Scientist: The target is a polymer-forming cytoskeletal protein from Pseudomonadota, possibly just one domain of it. Its sequence is MSKSSVFINGVVVSGGRNIRIHGGRIIVDGQDVTPDTKVITVEVHGDVDRLEAEVCDSIVVHGSARDVATQSGDVTCGDVHGSVQTMSGDVRCGNVLGNVKTMSGDVRKA

The starting design, a 74-residue minibinder, is GVLIELYRDRNGRLRLHVRRRVRERGSPGYRELEMNAVVYNLEPAYEIIYRAMRKLRRKLSPEEFRRIRIKIRV

Computed backbone of the complex, before any changes:
């Protein structure tokens, strides 16, 4: 299976490749996997296709991503095969093949 | 400078619009950065603005930070 394992606050909650944090909910491949806690840290073992974060504490992807978009969550990942967009979240990543757009967040590439 | 707007669009969706002028090293003038995002509701929107302001406080001089404009029209 090529799906990634998604951990929320250290506990595996789902597999999937499309992660969206929106309105205080965490959606993985269309499924709501939101924990009952106000602190949200997300860890993914594997690759993601699309990572979208509105508000979170941190997201770590141990593989590559296609697209990364965050508003205020911090993201660490490997290479980004598409683009990176952030409003105020910091992004640390490998190579980015597409565009990088940031308003006030820092983007650090390898 | 920096302009941060929070408003409802013509479809009633809550939008956060940020525009920032950035001076490019080695070039005269500036480049404008602009981003518009749909936000779920007011609480996340205020959180995003708060965190953006914290980051801008570190990046901007005190004078530039004082000139940030925040317009809320919801």
């Amino acid at each position: 299976m090529s799906k990634s394992s998604v951990f929320i606050n250290g506990v595996v909650v789902s597999g999937g490749r499309n992660i969206r944090i929106h309105g205080g909910r965490i959606i993985v491949d269309g499924q709501d996997v939101t924990p009952d806690t106000k602190v949200i840290t997300v860890e993914v073992h594997g690759d993601v296709d699309r990572l979208e974060a509105e508000v979170c504490d941190s997201i770590v992807v141990h593989g590559s991503a296609r697209d990364v978009a965050t508003q205020s969550g911090d993201v660490t990942c490997g290479d980004v095969h598409g683009s990176v967009q952030t409003m105020s979240g910091d992004v640390r990543c490998g190579n980015v093949l597409g565009n990088v757009k940031t308003m006030s967040g820092d983007v650090r590439k390898a | 400078g920096v302009l941060i707007e929070l408003y409802r669009d013509r479809n009633g969706r809550l939008r956060l619009h940020v525009r920032r002028r950035v001076r490019e090293r080695g070039s005269p003038g500036y480049r404008e950065l602009e981003m518009n995002a749909v936000v779920y509701n007011l609480e996340p929107a205020y959180e995003i603005i708060y965190r953006a302001m914290r980051k801008l406080r570190r990046k901007l001089s005190p004078e530039e930070f004082r000139r940030i404009r925040i317009k809320i029209r919801v």

What is the site like?

Colleague: It spans target strands and loops, with hydrophobic V55, M87 and M103 among polar residues such as Q71, S88 and S104 and acidic D57, D90 and D106. The binder meets it with its second and third strands, a loop and its first helix. All structures here are modeled, so every effect on binding is a prediction, not a measurement.

Scientist: Quick sanity check on E34L: predicted gain, loss, or wash?

Colleague: Loss, and the variant cannot be placed reliably on the target. E34, in the binder's third strand, hydrogen-bonds to target K101 through its backbone. Leucine could do that too, so the contacts don't explain the result.

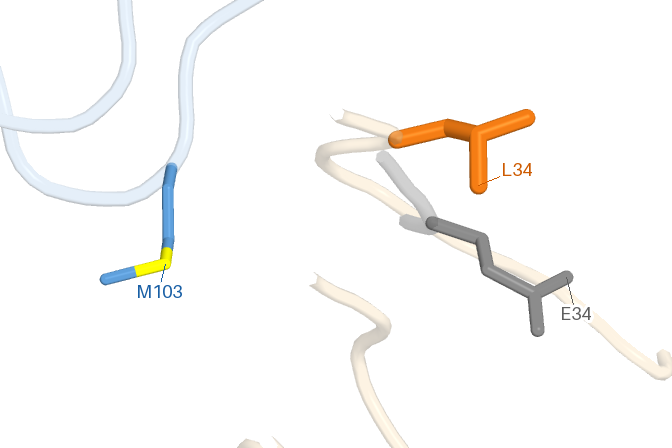
E34L near target M103, with the old side chain gray, the new one orange and target residues blue. These views use one predicted model apiece and draw its polar contacts as dashes; the text goes by what most predictions agree on, which may be fewer bonds.

Scientist: Going by the predictions, is R19Y/E34P/R51N something I'd regret ordering?

Colleague: Probably; modeled binding gets worse, with no trustworthy arrangement. In the parent, R19 grazes target M103, E34 bonds to target K101, and the helix's R51 forms a salt bridge with target D57. Proline lacks a backbone NH and asparagine lacks a charge, but the blame can't be divided.

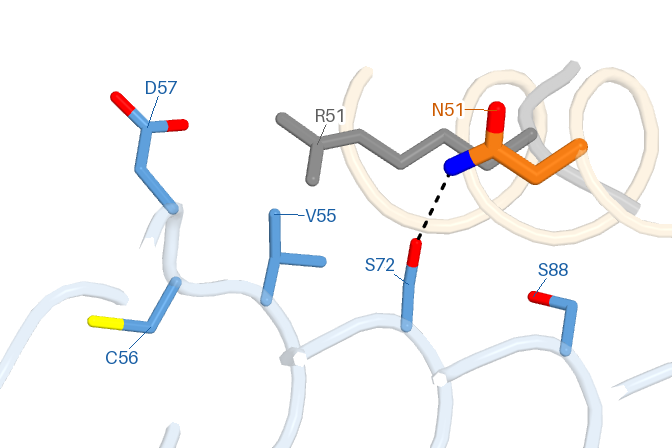
R51N with target V55, C56, D57, S72 and S88.

Scientist: Is K59R a predicted improvement or a regression over the parent?

Colleague: Neither; it performs on par. This helix position keeps its salt bridge to target D106 and its hydrogen bond to target S104's backbone. Arginine also reaches target D90, while binder R51 loses a hydrogen bond. Either positive side chain seems adequate.

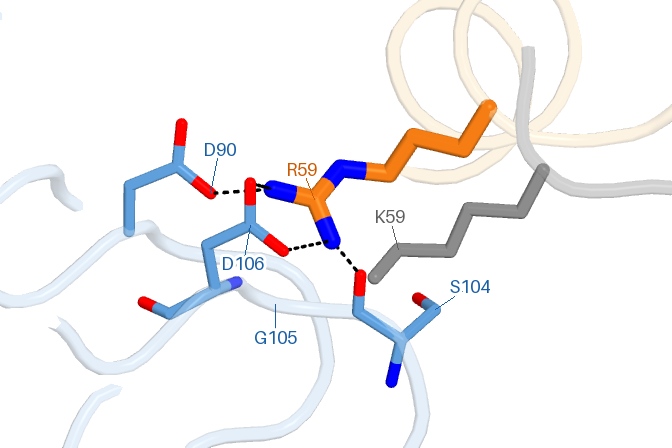
K59R with target D90, S104, G105 and D106.

Scientist: In what direction, if any, would M35G/K55H/K59H move predicted binding?

Colleague: Downward, leaving the placement uncertain. The parent's M35, in the third strand, nestles against target M87 and M103, and its helix lysines pair with target D90 and D106. Glycine has no side chain and histidine is mostly neutral, so any of these could contribute.

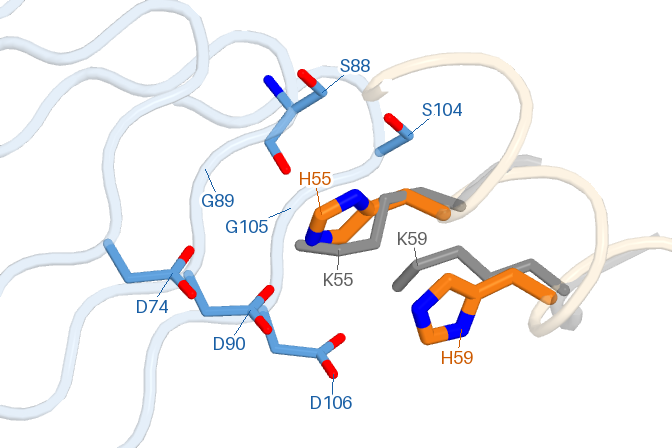
K55H and K59H with target S88, D90, S104 and D106.

Scientist: And R51A: gain, loss, or wash in the model?

Colleague: Wash. Alanine gives up the salt bridge to target D57, the hydrogen bond to target C56's backbone and the contact with target V55. Binder K55 picks up contact with target S104. Apparently R51's interactions are dispensable here.

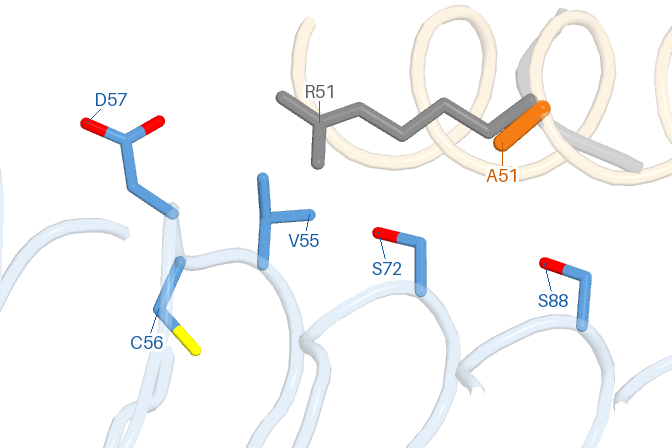
R51A with target V55, C56, D57, S72 and S88.

Scientist: Would I regret ordering V39R?

Colleague: Probably; predicted binding worsens, and no dependable complex emerges. This loop valine only brushes target E54 and Q71. Arginine might seem suited to a nearby glutamate, and those light contacts don't explain the loss.

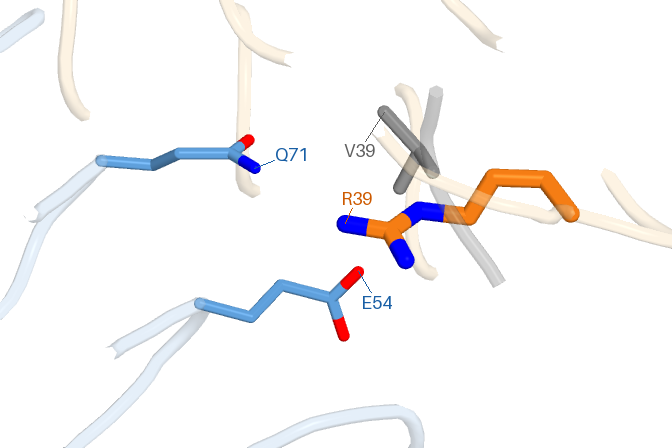
V39R laid onto the parent's pose, with target E54 and Q71.

Scientist: For modeled binding, is P44I an improvement or a regression?

Colleague: An improvement, so it enters the parent. The helix proline hardly reaches target E54 and V55, whereas isoleucine rests against target G23 and E54. Binder A37 also meets target Q71. The branched hydrocarbon plausibly fills space that proline leaves open.

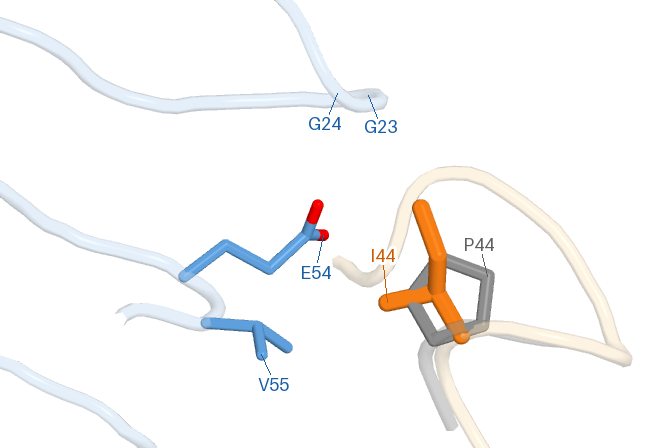
P44I with target G23, G24, E54 and V55.

Scientist: Which way, if any, does A52L move predicted binding?

Colleague: Upward, and it is carried forward. Alanine on the helix only skims target S88 and S104; leucine settles against target M87 and S88. Binder K55 and K59 lose hydrogen bonds to the target backbone, but covering the methionine appears to be worth more.

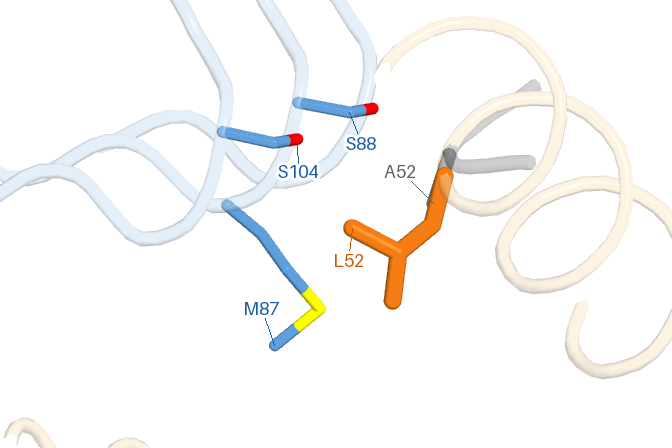
A52L with target M87, S88 and S104.

Scientist: Quick check on R20I/L33M/Y40V: predicted gain, loss, or wash?

Colleague: A large loss. In the strands, I20 still touches target M103 but loses arginine's hydrogen bond to its backbone, while M33 extends to target K101 and T102. In the loop, V40 keeps target G23 but loses H22 and the backbone bond to E54. Binder E34's bond to target K101 goes too. No single change can be blamed.

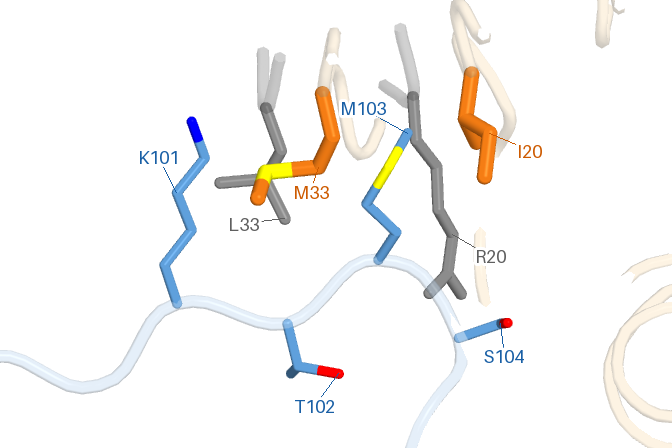
L33M and R20I with target K101, T102, M103 and S104.

Scientist: Is V38H one I'd regret, binding-wise?

Colleague: Not really; predicted binding is about unchanged, and the parent stays. Valine in the third strand has only glancing contacts. Histidine touches and hydrogen-bonds to target H22, perhaps gaining little because water serves those groups equally well.

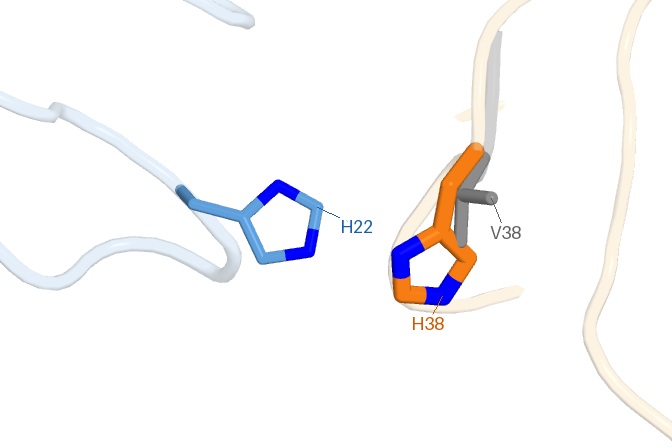
V38H with target H22.

Scientist: Is L16Y/H17N/V38T a predicted improvement or a regression?

Colleague: An improvement, and all three changes join the parent. In the second strand, Y16 keeps leucine's contact with target M87 and also lies against target Q71, hydrogen-bonding to it. Position 17 has no lasting target contact either way, and T38 stays marginal. Tyrosine is the likeliest contributor, though this variant alone can't establish that.

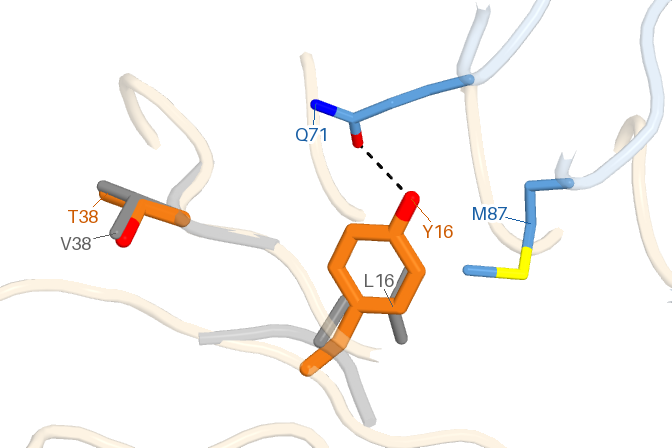
L16Y and V38T with target Q71 and M87.

Scientist: Where would V18A/E34Q/K59R move modeled binding, if anywhere?

Colleague: Sharply downward. Yet A18, in the second strand, still touches target M87 and M103, Q34 keeps the backbone bond to target K101, and R59 keeps the bridge to target D106. K59R alone was neutral in an earlier parent, so suspicion falls on thinner methionine coverage at 18 or the lost charge at 34, without separating them.

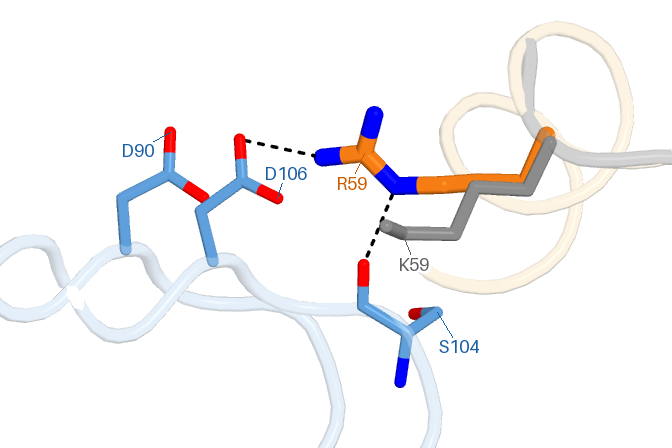
K59R with target D90, S104 and D106.

Scientist: K55R: gain, loss, or wash, as predicted?

Colleague: Loss. Lysine lies against target S88 and S104 while pairing with D90. Arginine keeps the latter two and adds a salt bridge to target D106, but leaves S88. The fit along that loop may matter more than extra charge pairing.

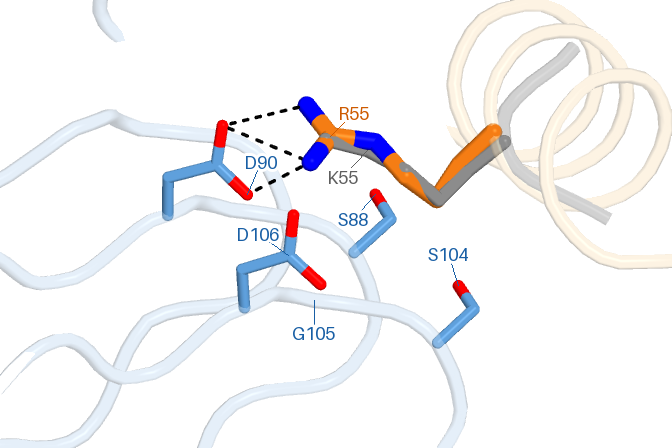
K55R with target S88, D90, S104 and D106.

Scientist: Would I regret ordering N41S?

Colleague: Not really; expected binding is about the same. Neither residue at this binder loop position holds a contact with the target, which probably explains the indifference. The parent keeps asparagine.

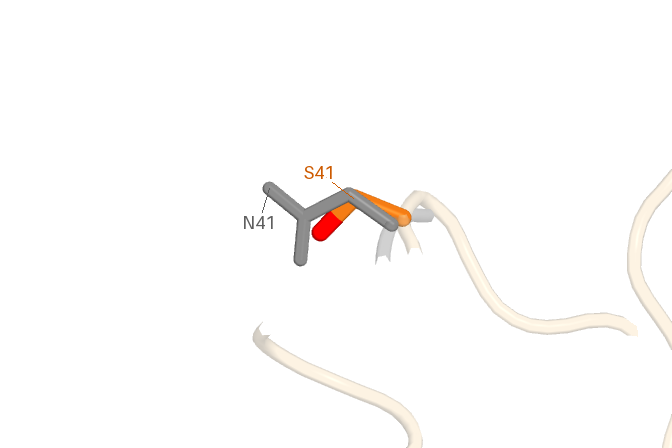
N41S, with no target residue close enough to draw.

Scientist: Does T38E count as a modeled improvement or a regression?

Colleague: Neither; it matches the parent, which keeps threonine. Where threonine brushes target E54 and Q71, glutamate touches target H22 and bonds through its backbone to Q71. As with histidine, added contacts from this position seem to buy little.

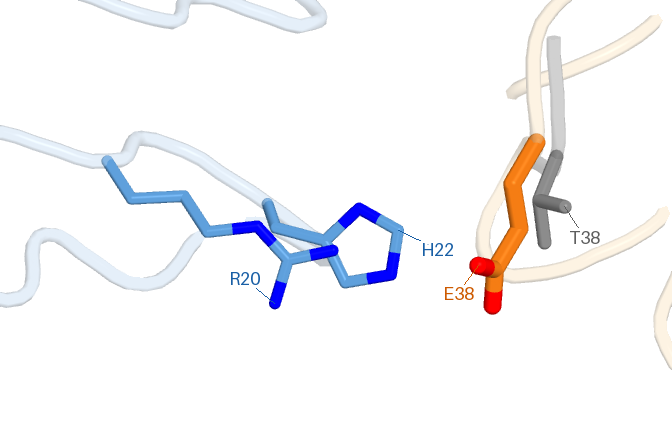
T38E with target R20 and H22.

Scientist: In what direction, if any, does Y16L shift predicted binding?

Colleague: Downward. Leucine retains target M87 but loses both the contact and the hydrogen bond with target Q71. This reversal isolates position 16 and supports tyrosine's part in the earlier gain, probably because its ring suits the methionine and its hydroxyl suits the glutamine.

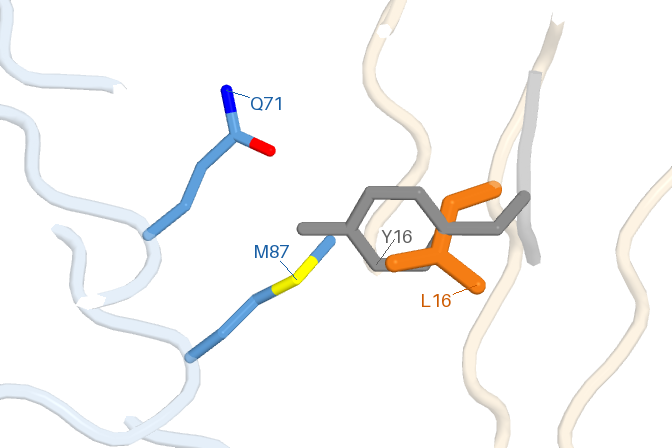
Y16L with target Q71 and M87.

Scientist: Sanity check on L52D: predicted gain, loss, or wash?

Colleague: A large loss. Aspartate hydrogen-bonds to target S72 and S88 but abandons M87. Binder Y16 also lets go of target Q71, and binder V18 of target M87. Since leucine beats alanine too, this position seems to want hydrophobic bulk, and burying a charge is likely costly.

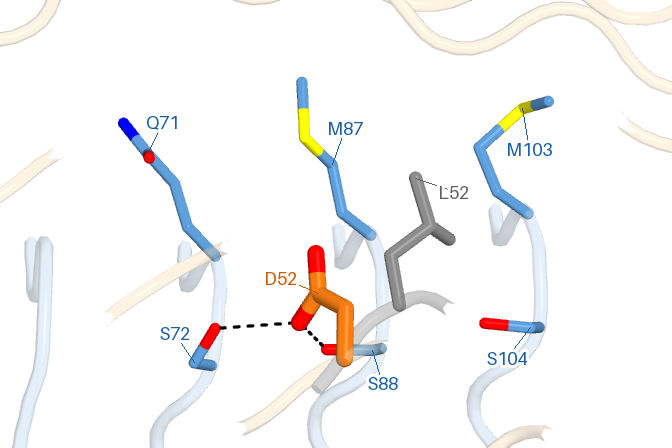
L52D with target Q71, S72, M87 and S88.

Scientist: Is M35D something I'd regret ordering?

Colleague: Very probably; predicted binding gets far worse. Methionine spans target T86, M87, K101, T102 and M103. Aspartate keeps only M87 and adds a hydrogen bond to target Q85, while binder I48, L52 and L56 lose contacts. A short, charged side chain appears unable to cover this greasy patch.

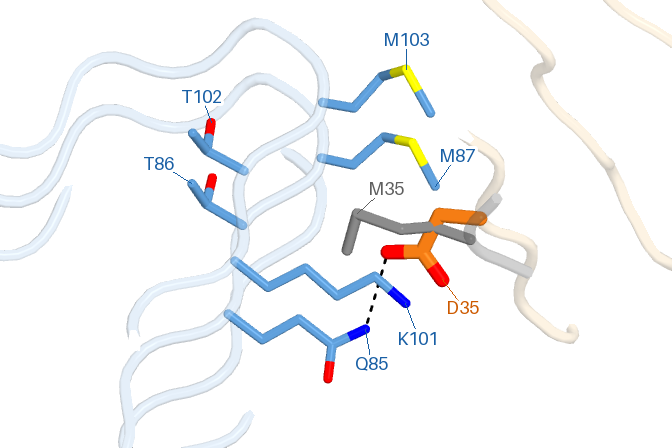
M35D with target Q85, T86, M87, K101, T102 and M103.

Scientist: Is I44R a predicted improvement or a regression?

Colleague: A regression. Arginine still touches target E54, though without a salt bridge, and loses target G23. With proline also falling short of isoleucine, a close nonpolar fit against G23 seems to be what helps.

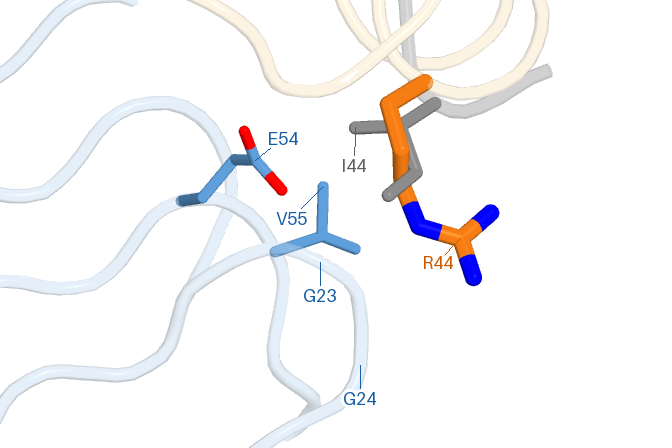
I44R with target G23, G24, E54 and V55.

Scientist: So which design is best overall?

Colleague: The one carrying L16Y/H17N/V38T/P44I/A52L. Its predicted binding is far better than the start's, and its interface is modeled with confidence. Its sequence is GVLIELYRDRNGRLRYNVRRRVRERGSPGYRELEMNATVYNLEIAYEIIYRLMRKLRRKLSPEEFRRIRIKIRV

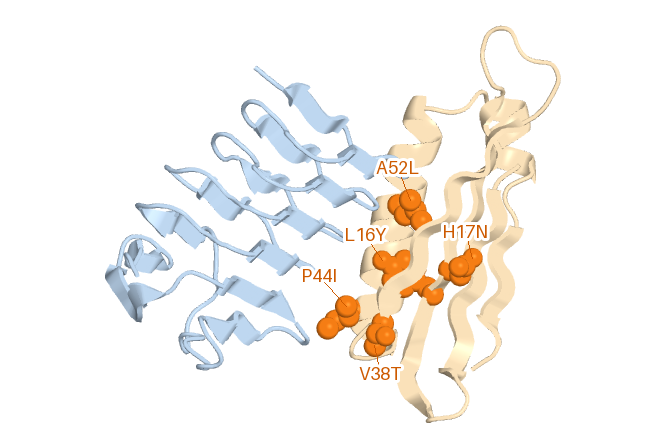
The final complex, with the target pale blue, the binder pale orange and side chains that differ from the start as orange spheres.

Scientist: What does this target want from a binder?

Colleague: The predictions favor hydrophobic coverage of target M87 and M103, especially from binder M35 and L52, with V18 and L33 alongside. They favor tyrosine at binder 16, linking target M87 and Q71, and isoleucine at 44, against target G23 and E54. Opposite target D90 and D106, they favor lysine at binder 55 and accept lysine or arginine at 59.

Binder E34 and V39 are best kept, although the contacts don't say why. Keeping V18, R20, L33 and Y40 is prudent, but they changed only in combinations. Binder positions 38 and 41 look tolerant, as does 51 toward alanine in the starting design.

Avoid aspartate at binder 35 or 52 and arginine at 39, 44 or 55. In these models, a new hydrogen bond or salt bridge often brings no gain, particularly when it costs a close nonpolar fit.